# Redesigning a nanobody against a PilZ domain protein

The target was a PilZ domain-containing protein from Methylobacterium.

Target sequence: MTEDRRGAFRKNAFTFGTLLLACGEVGCLVWDATETGAQIEVENDQAVPDRFPIRLTDGADPRKAAVAWRKSRRIGVAFEG

Starting nanobody, numbered sequentially along the chain: EVQLVESGGGLVQPGGSLRLSCAASGFTSKRTVISWVRQAPGKGLEWVATIILLVGRKDYVDSVKGRFTISRDNAKKSLYLQMNSLRAEDTAVYYCAKEEYNSGRIDSRGQGTLVTVSS

Here is the predicted structure of the unmutated complex.
Amino acid sequence: MTEDRRGAFRKNAFTFGTLLLACGEVGCLVWDATETGAQIEVENDQAVPDRFPIRLTDGADPRKAAVAWRKSRRIGVAFEG
Amino acid sequence: EVQLVESGGGLVQPGGSLRLSCAASGFTSKRTVISWVRQAPGKGLEWVATIILLVGRKDYVDSVKGRFTISRDNAKKSLYLQMNSLRAEDTAVYYCAKEEYNSGRIDSRGQGTLVTVSS
């Protein structure tokens, strides 16, 4: 059986991540993750505290993240531990 | 099963505008990547624009930047492609397509809507 997927061949450069906040789980995009940090993207008006656990991909163990910078919907984080 | 229905195509003169709509019966998750793709007569499929619903991120192919805008009407659960400053080379059947979870591969698409840009 042949799967026809020729229509949108753009390669996505992100993963879907999850912030584990006091208010509940909040979805995000994870861009440019490295061993020490990542850029994440959230919906407009999403409150994000200065520190929070984050799952970088589905099924991953949470990592402690600290905000290094904020620019519009993009947030740079550094991992702590 | 997600069903996608495109509409809004038609005949328009160069420099004109059209707004395409994509009605989806199964946008049940914000972890959805939706794209507009098009197929010109005798050509392969070309990616046009993408919206990532979870955060409202939008991306466009260079040839349409500044002319096309993808958008979402949360109240109507519809997606739109506003096409301005249309050119003859924009003539194509336009499809609204759902990508399989973060893969870049089309999971489903509609039947398409024809856009003809001609004098």

All structures and changes in binding were predicted by computation, and none was checked by experiment.

## 1. Arg31Thr + Val55Leu

Binder Arg31, in CDR1, lay against target Phe16, hydrogen-bonded to Thr18 and formed a salt bridge with Asp58. Binder Val55, in CDR2, contacted target Leu29, Glu41 and Val42, with a backbone hydrogen bond to Arg73. The variant was predicted to bind far more weakly. It could not be placed reliably on the target, and the starting design remained the incumbent.

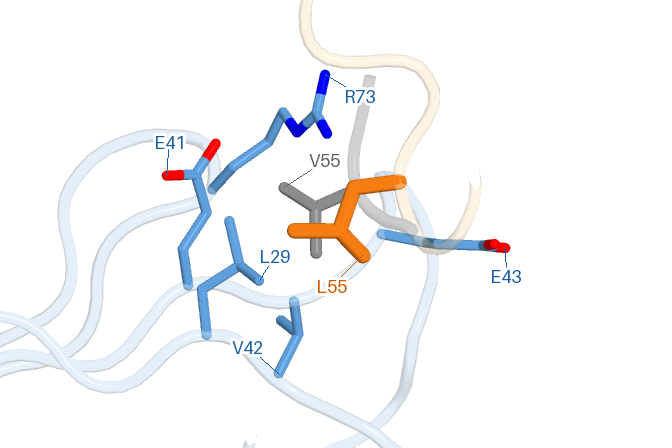
Val55Leu is shown near target Leu29, Glu41, Val42 and Arg73, with the old side chain gray, the new one orange and target residues blue. Dashes in these pictures mark polar contacts in a single prediction; only those that persist from model to model count as bonds in the text.

## 2. Leu54Ser + Arg57His

In CDR2, binder Leu54 covered target Phe16, Gly27 and Cys28. Binder Arg57 lay across target Leu29 and Trp31 and formed a salt bridge with Glu41, close to the like-charged Arg74. The calculation disfavored the pair. In a shifted pose, Ser54 retained only target Phe16, while His57 kept its packing and hydrogen-bonded to target Glu41. Losing leucine's nonpolar surface was a plausible cost.

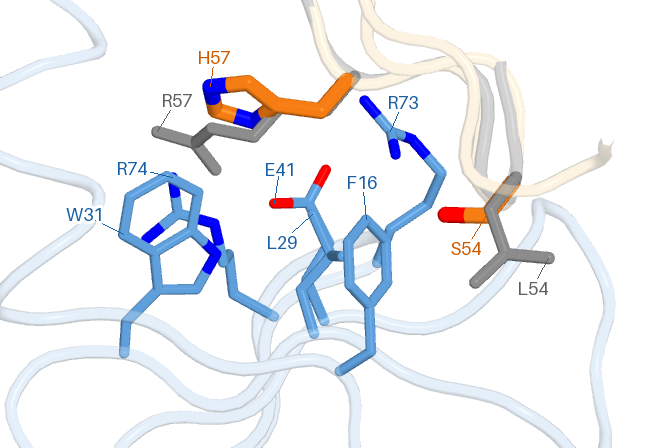
Leu54Ser + Arg57His appears near target Phe16, Leu29, Trp31 and Glu41, with the old binder overlaid on the new pose.

## 3. Glu100Asp + Gly104Leu

In CDR3, binder Glu100 had no stable target partner, and Gly104 grazed target Ala8, Phe9 and Arg10. The changes were predicted to be neutral and were not kept. Asp100 remained unengaged and Leu104 made only glancing contacts, so its added bulk probably buried little. Binder Val55 also lost its packing against target Glu41.

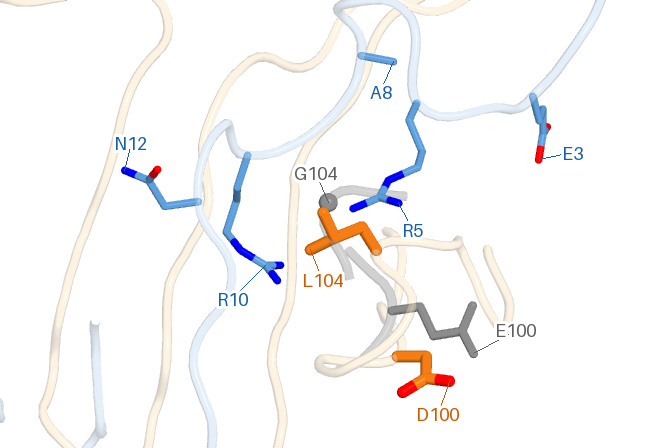
Glu100Asp + Gly104Leu is shown with target Arg5, Ala8, Arg10 and Asn12.

## 4. Val33Ile + Asp107Glu

Binder Val33, in CDR1, brushed target Arg10, Phe14 and Phe16, whereas binder Asp107, in CDR3, made no lasting contact. This pair was predicted to strengthen binding, and the variant became the incumbent. The pose shifted, with Ile33 just reaching target Phe14 and Glu107 unengaged. These contacts did not explain the gain.

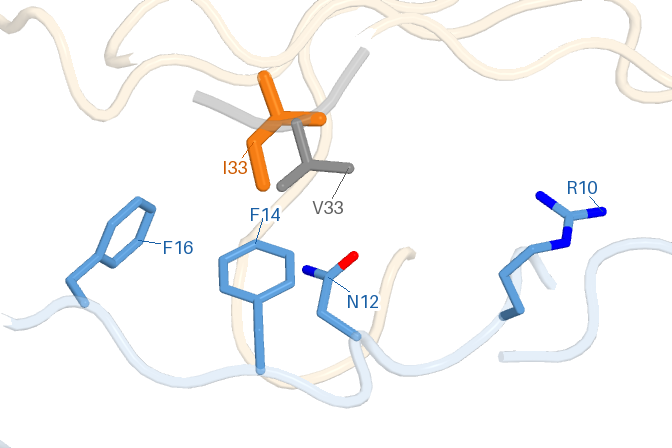
Val33Ile is shown with target Arg10, Phe14 and Phe16.

## 5. Val55Asn + Asp59Phe

Binder Val55 now sat among target Cys28, Leu29, Glu41 and Val42, its backbone bonded to Arg73. Binder Asp59, also in CDR2, lacked a steady partner. The changes were predicted to be strongly deleterious, and no reliable pose emerged. A polar amide may have suited valine's site poorly, although the new phenylalanine could also have contributed.

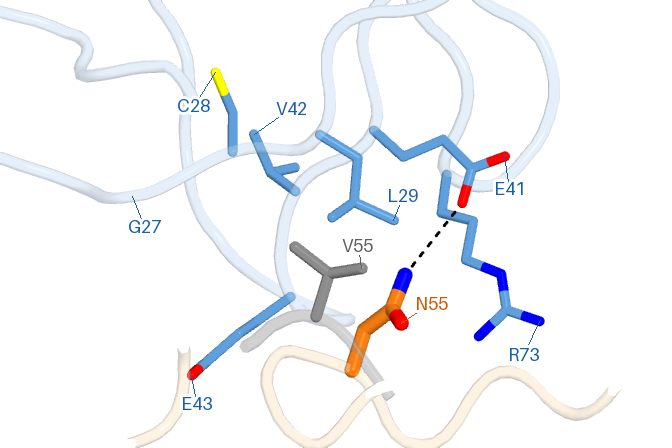
Val55Asn is shown among target Cys28, Leu29, Glu41, Val42 and Arg73.

## 6. Arg57His + Arg105Glu

Binder Arg57 still contacted target Leu29, Trp31 and Glu41 near Arg74, while binder Arg105, in CDR3, had no stable contact. Predicted to bind more tightly, this variant became the incumbent. The pose shifted, His57 kept the packing with a hydrogen bond replacing the salt bridge to target Glu41, and binder Ile52 gained contact with target Phe16. Histidine may have relieved repulsion from target Arg74, which would implicate Leu54Ser in variant 2.

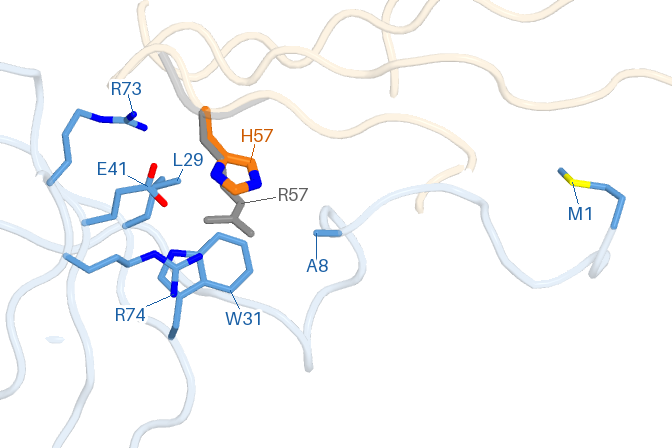
Arg57His is shown beside target Leu29, Trp31, Glu41 and Arg74.

## 7. Ser29Gly + Lys58Thr + Glu99Ile + Asn102Asp

Binder Ser29 (CDR1), Lys58 (CDR2) and Asn102 (CDR3) had no steady partners in the incumbent, and Glu99 (CDR3) grazed target Arg6 and Phe9. The calculation favored the set, and all four changes were carried forward.

Ile99 packed against target Phe9, while Thr58 and Asp102 brushed target Arg73 and Lys11, respectively. Binder Val55 gained contact with target Cys28, and binder Ile52 lost target Phe16. Placing a hydrophobic side chain against an aromatic ring plausibly helped, but no change was tested alone.

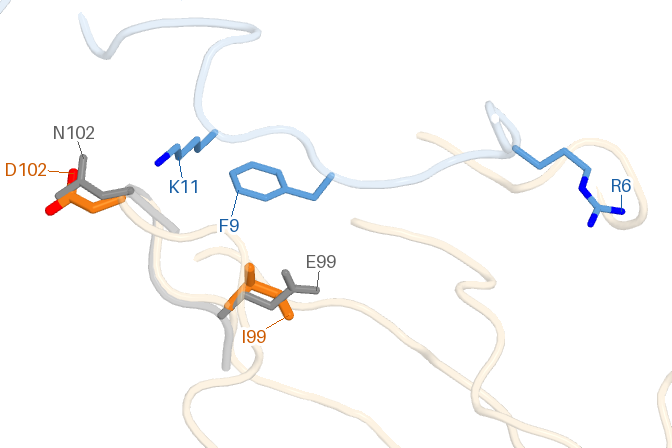
Glu99Ile + Asn102Asp is shown with target Arg6, Phe9 and Lys11.

## 8. Ser103Asn + Glu107Asp

In CDR3, binder Glu107 had no lasting contact and Ser103 lightly touched target Lys11. Predicted binding was essentially unchanged, so the incumbent stayed. Neither new residue engaged the target. Tolerance of the reversal at 107 suggested that Val33Ile had mattered more in variant 4.

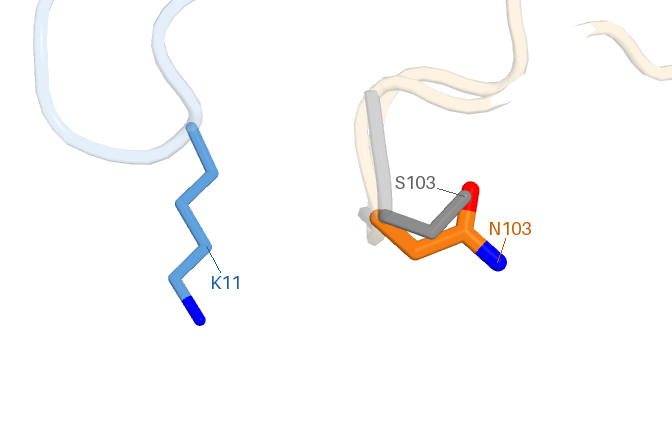
Ser103Asn is shown with target Lys11.

## 9. Ser103Thr + Glu105Arg

Binder Ser103 skimmed target Lys11, and binder Glu105 had no steady partner. The calculation showed no clear preference, and the changes were dropped. Neither Thr103 nor Arg105 made a stable contact. Because arginine returned without evident cost, Arg57His became the likelier source of the gain in variant 6.

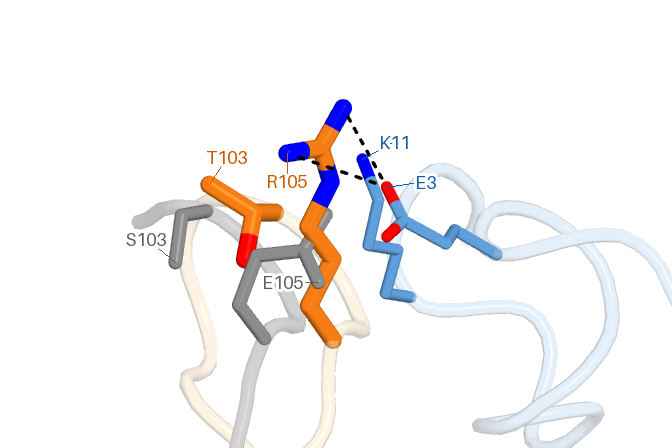
Ser103Thr + Glu105Arg is shown with target Glu3 and Lys11.

## 10. Asp102Ser + Ser103Arg

Binder Asp102 and Ser103 both made marginal contact with target Lys11. Replacing them was predicted to be neutral, leaving the incumbent in place. The new residues touched that lysine just as lightly, probably too loosely for their charge to matter.

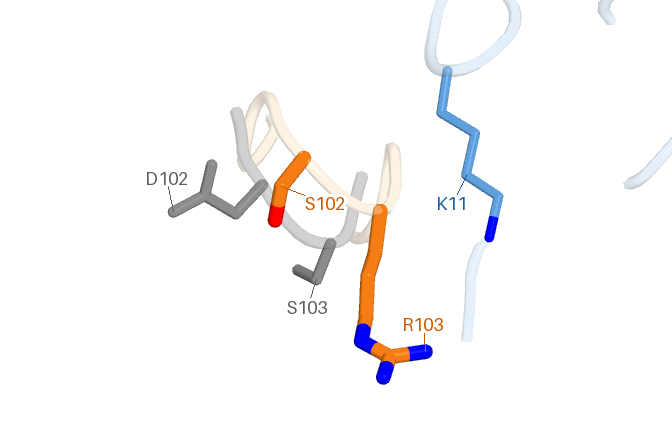
Asp102Ser + Ser103Arg is shown near target Lys11.

## 11. Arg31Tyr + Tyr101Phe

Binder Arg31 rested on target Phe16 and paired with Asp58. In CDR3, binder Tyr101 contacted target Phe9, Phe14 and Phe16 and hydrogen-bonded to the Phe14 backbone. The variant was strongly disfavored by the calculation.

Tyr31 kept the packing without the salt bridge, and Phe101 lost both the hydrogen bond and target Phe9. New packing by binder Ile33, Thr50 and Ile52 did not compensate, suggesting that one or both polar links mattered.

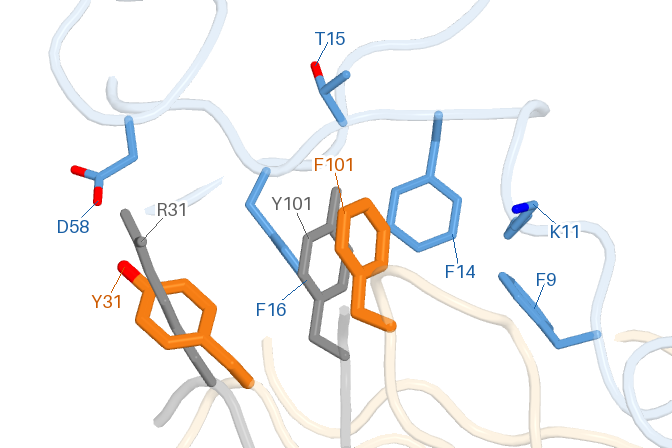
Arg31Tyr + Tyr101Phe is shown with target Phe9, Phe14, Phe16 and Asp58.

## 12. Gly56Trp + His57Asn

Binder Gly56, in CDR2, grazed target Arg73, while binder His57 engaged target Leu29, Trp31 and Glu41. These changes were predicted to weaken binding. Asn57 kept the hydrogen bond to target Glu41 but lost Trp31, perhaps for lack of a ring. Binder Trp56 added no firm contact, and Val55 lost its packing on target Cys28.

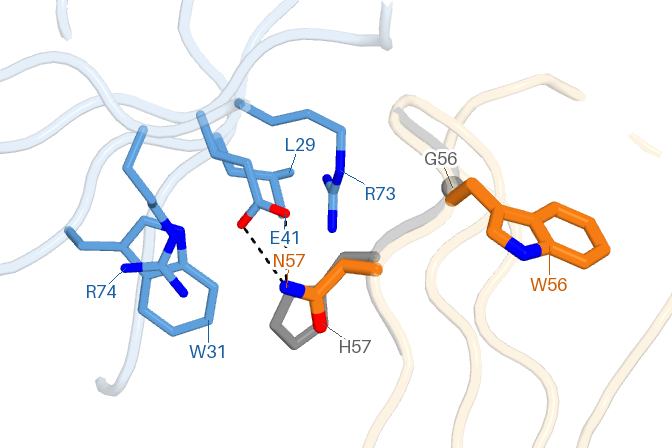
Gly56Trp + His57Asn is shown near target Leu29, Trp31, Glu41 and Arg73.

## 13. Arg31Asn + Leu54Trp

Binder Arg31 contacted target Phe16 and Asp58, and binder Leu54 covered target Phe16, Gly27 and Cys28. The variant was predicted to bind more weakly. Trp54 added packing against target Leu29 and hydrogen bonds to the Gly17 and Cys28 backbones, and binder Ile52 regained target Phe16. Asn31, however, lacked the salt bridge, a loss that may have outweighed those additions.

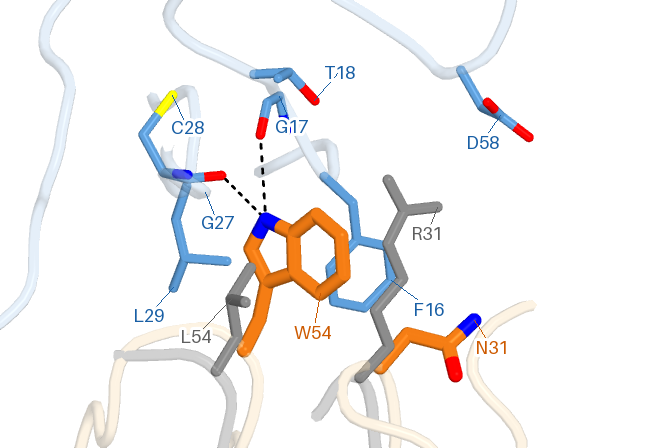
Arg31Asn + Leu54Trp is shown with target Phe16, Gly17, Cys28, Leu29 and Asp58.

## 14. His57Asp + Asp59His

Binder His57 lay against target Leu29 and Trp31 and hydrogen-bonded to Glu41, whereas binder Asp59 was unengaged. The pair was predicted to be deleterious. In a shifted pose, Asp57 formed a salt bridge with target Arg73 but lost Leu29 and Trp31 and sat near the negative Glu41. Binder His59 only brushed target Trp31, and binder Val55 lost target Cys28 and its backbone bond to Arg73. Repulsion and reduced packing probably both contributed.

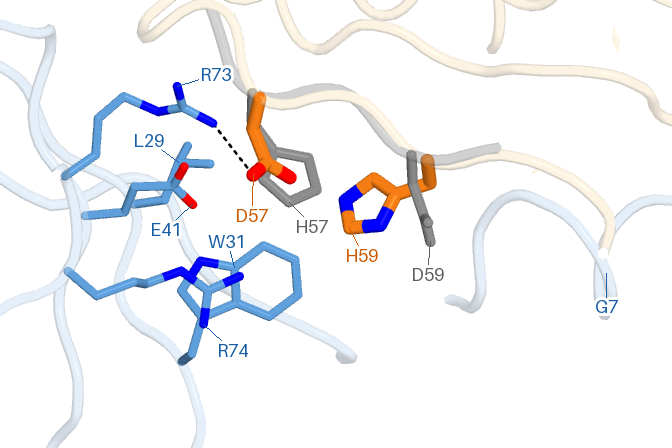
His57Asp + Asp59His is shown with target Leu29, Trp31, Glu41 and Arg73.

## 15. Arg31Leu + Ile33Ala + Ile52Asp + Tyr101Phe

Binder Arg31 contacted target Phe16 and Asp58, binder Ile33 now met target Phe9, and binder Ile52, in CDR2, touched target Phe14 and Leu29. Binder Tyr101 spanned all three phenylalanines. Together the changes were predicted to weaken binding greatly. Without a dependable pose the cause was uncertain, though removing polar links while putting a charge at a hydrophobic site was probably costly.

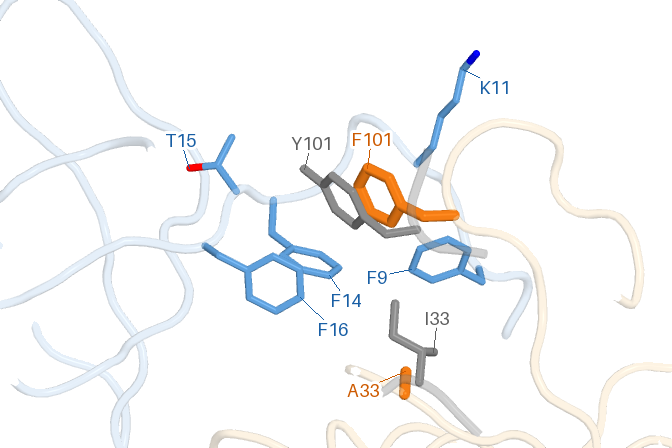
Ile33Ala + Tyr101Phe appears near target Phe9, Phe14 and Phe16, with the variant overlaid on the incumbent's pose.

## 16. Arg31Glu + Asp102Asn

Binder Arg31 lay on target Phe16 and paired with Asp58, while binder Asp102 grazed target Lys11. The calculation strongly disfavored this variant. Glu31 kept the packing but lost the salt bridge, and Asn102 still grazed the lysine. Since position 102 had tolerated serine, the charge reversal at 31 was the likelier cause.

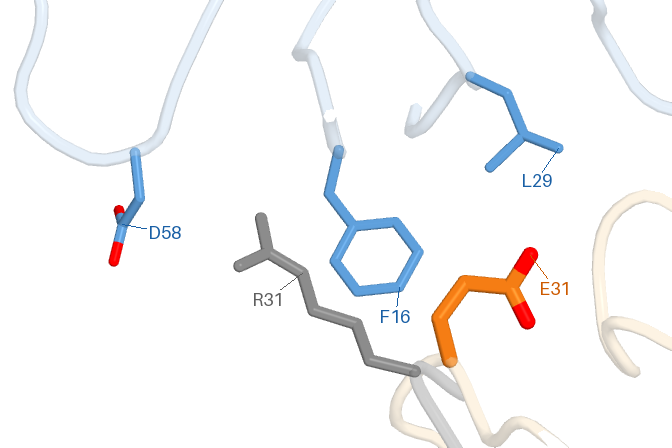
Arg31Glu is shown with target Phe16, Leu29 and Asp58.

## What the predictions favored

Variant 7 was the best overall and was predicted to bind far more tightly than the starting design. It carried Ser29Gly + Val33Ile + Arg57His + Lys58Thr + Glu99Ile + Asn102Asp + Arg105Glu + Asp107Glu.

Final sequence: EVQLVESGGGLVQPGGSLRLSCAASGFTGKRTIISWVRQAPGKGLEWVATIILLVGHTDYVDSVKGRFTISRDNAKKSLYLQMNSLRAEDTAVYYCAKIEYDSGEIESRGQGTLVTVSS

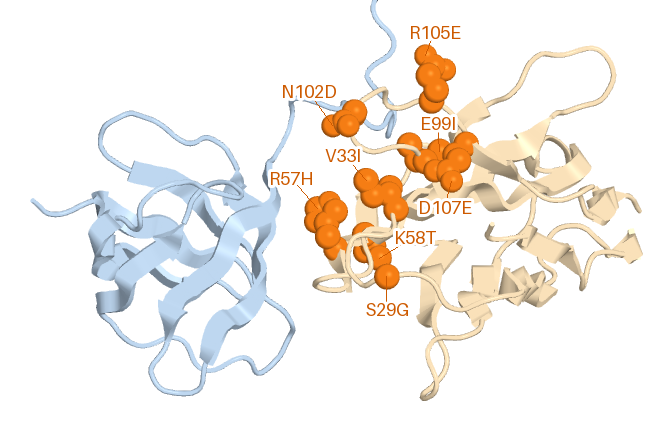
The final complex is shown with the target pale blue, the binder pale orange and side chains that differ from the start as orange spheres.

The predictions favored hydrophobic cover for two target patches. Binder Ile33, Ile99 and Tyr101 met the aromatic patch of target Phe9, Phe14 and Phe16, while binder Ile52, Leu54 and Val55 covered the strands around target Leu29. From the binder's framework, Val61 contacted target Arg6, and binder Arg72 paired with target Glu43.

Three favored binder residues combined packing with a polar link: Arg31 to target Asp58, Tyr101 to the target Phe14 backbone, and His57 to target Glu41. Binder positions 100, 102 to 105 and 107 tolerated the substitutions tried.

Because changes always came in groups, these preferences remained inferences. The predictions argued against removing the positive charge at binder position 31 or the hydroxyl at 101, placing small polar or charged residues at 52 or 54, replacing Val55 with leucine or asparagine, and exchanging His57 for asparagine or aspartate.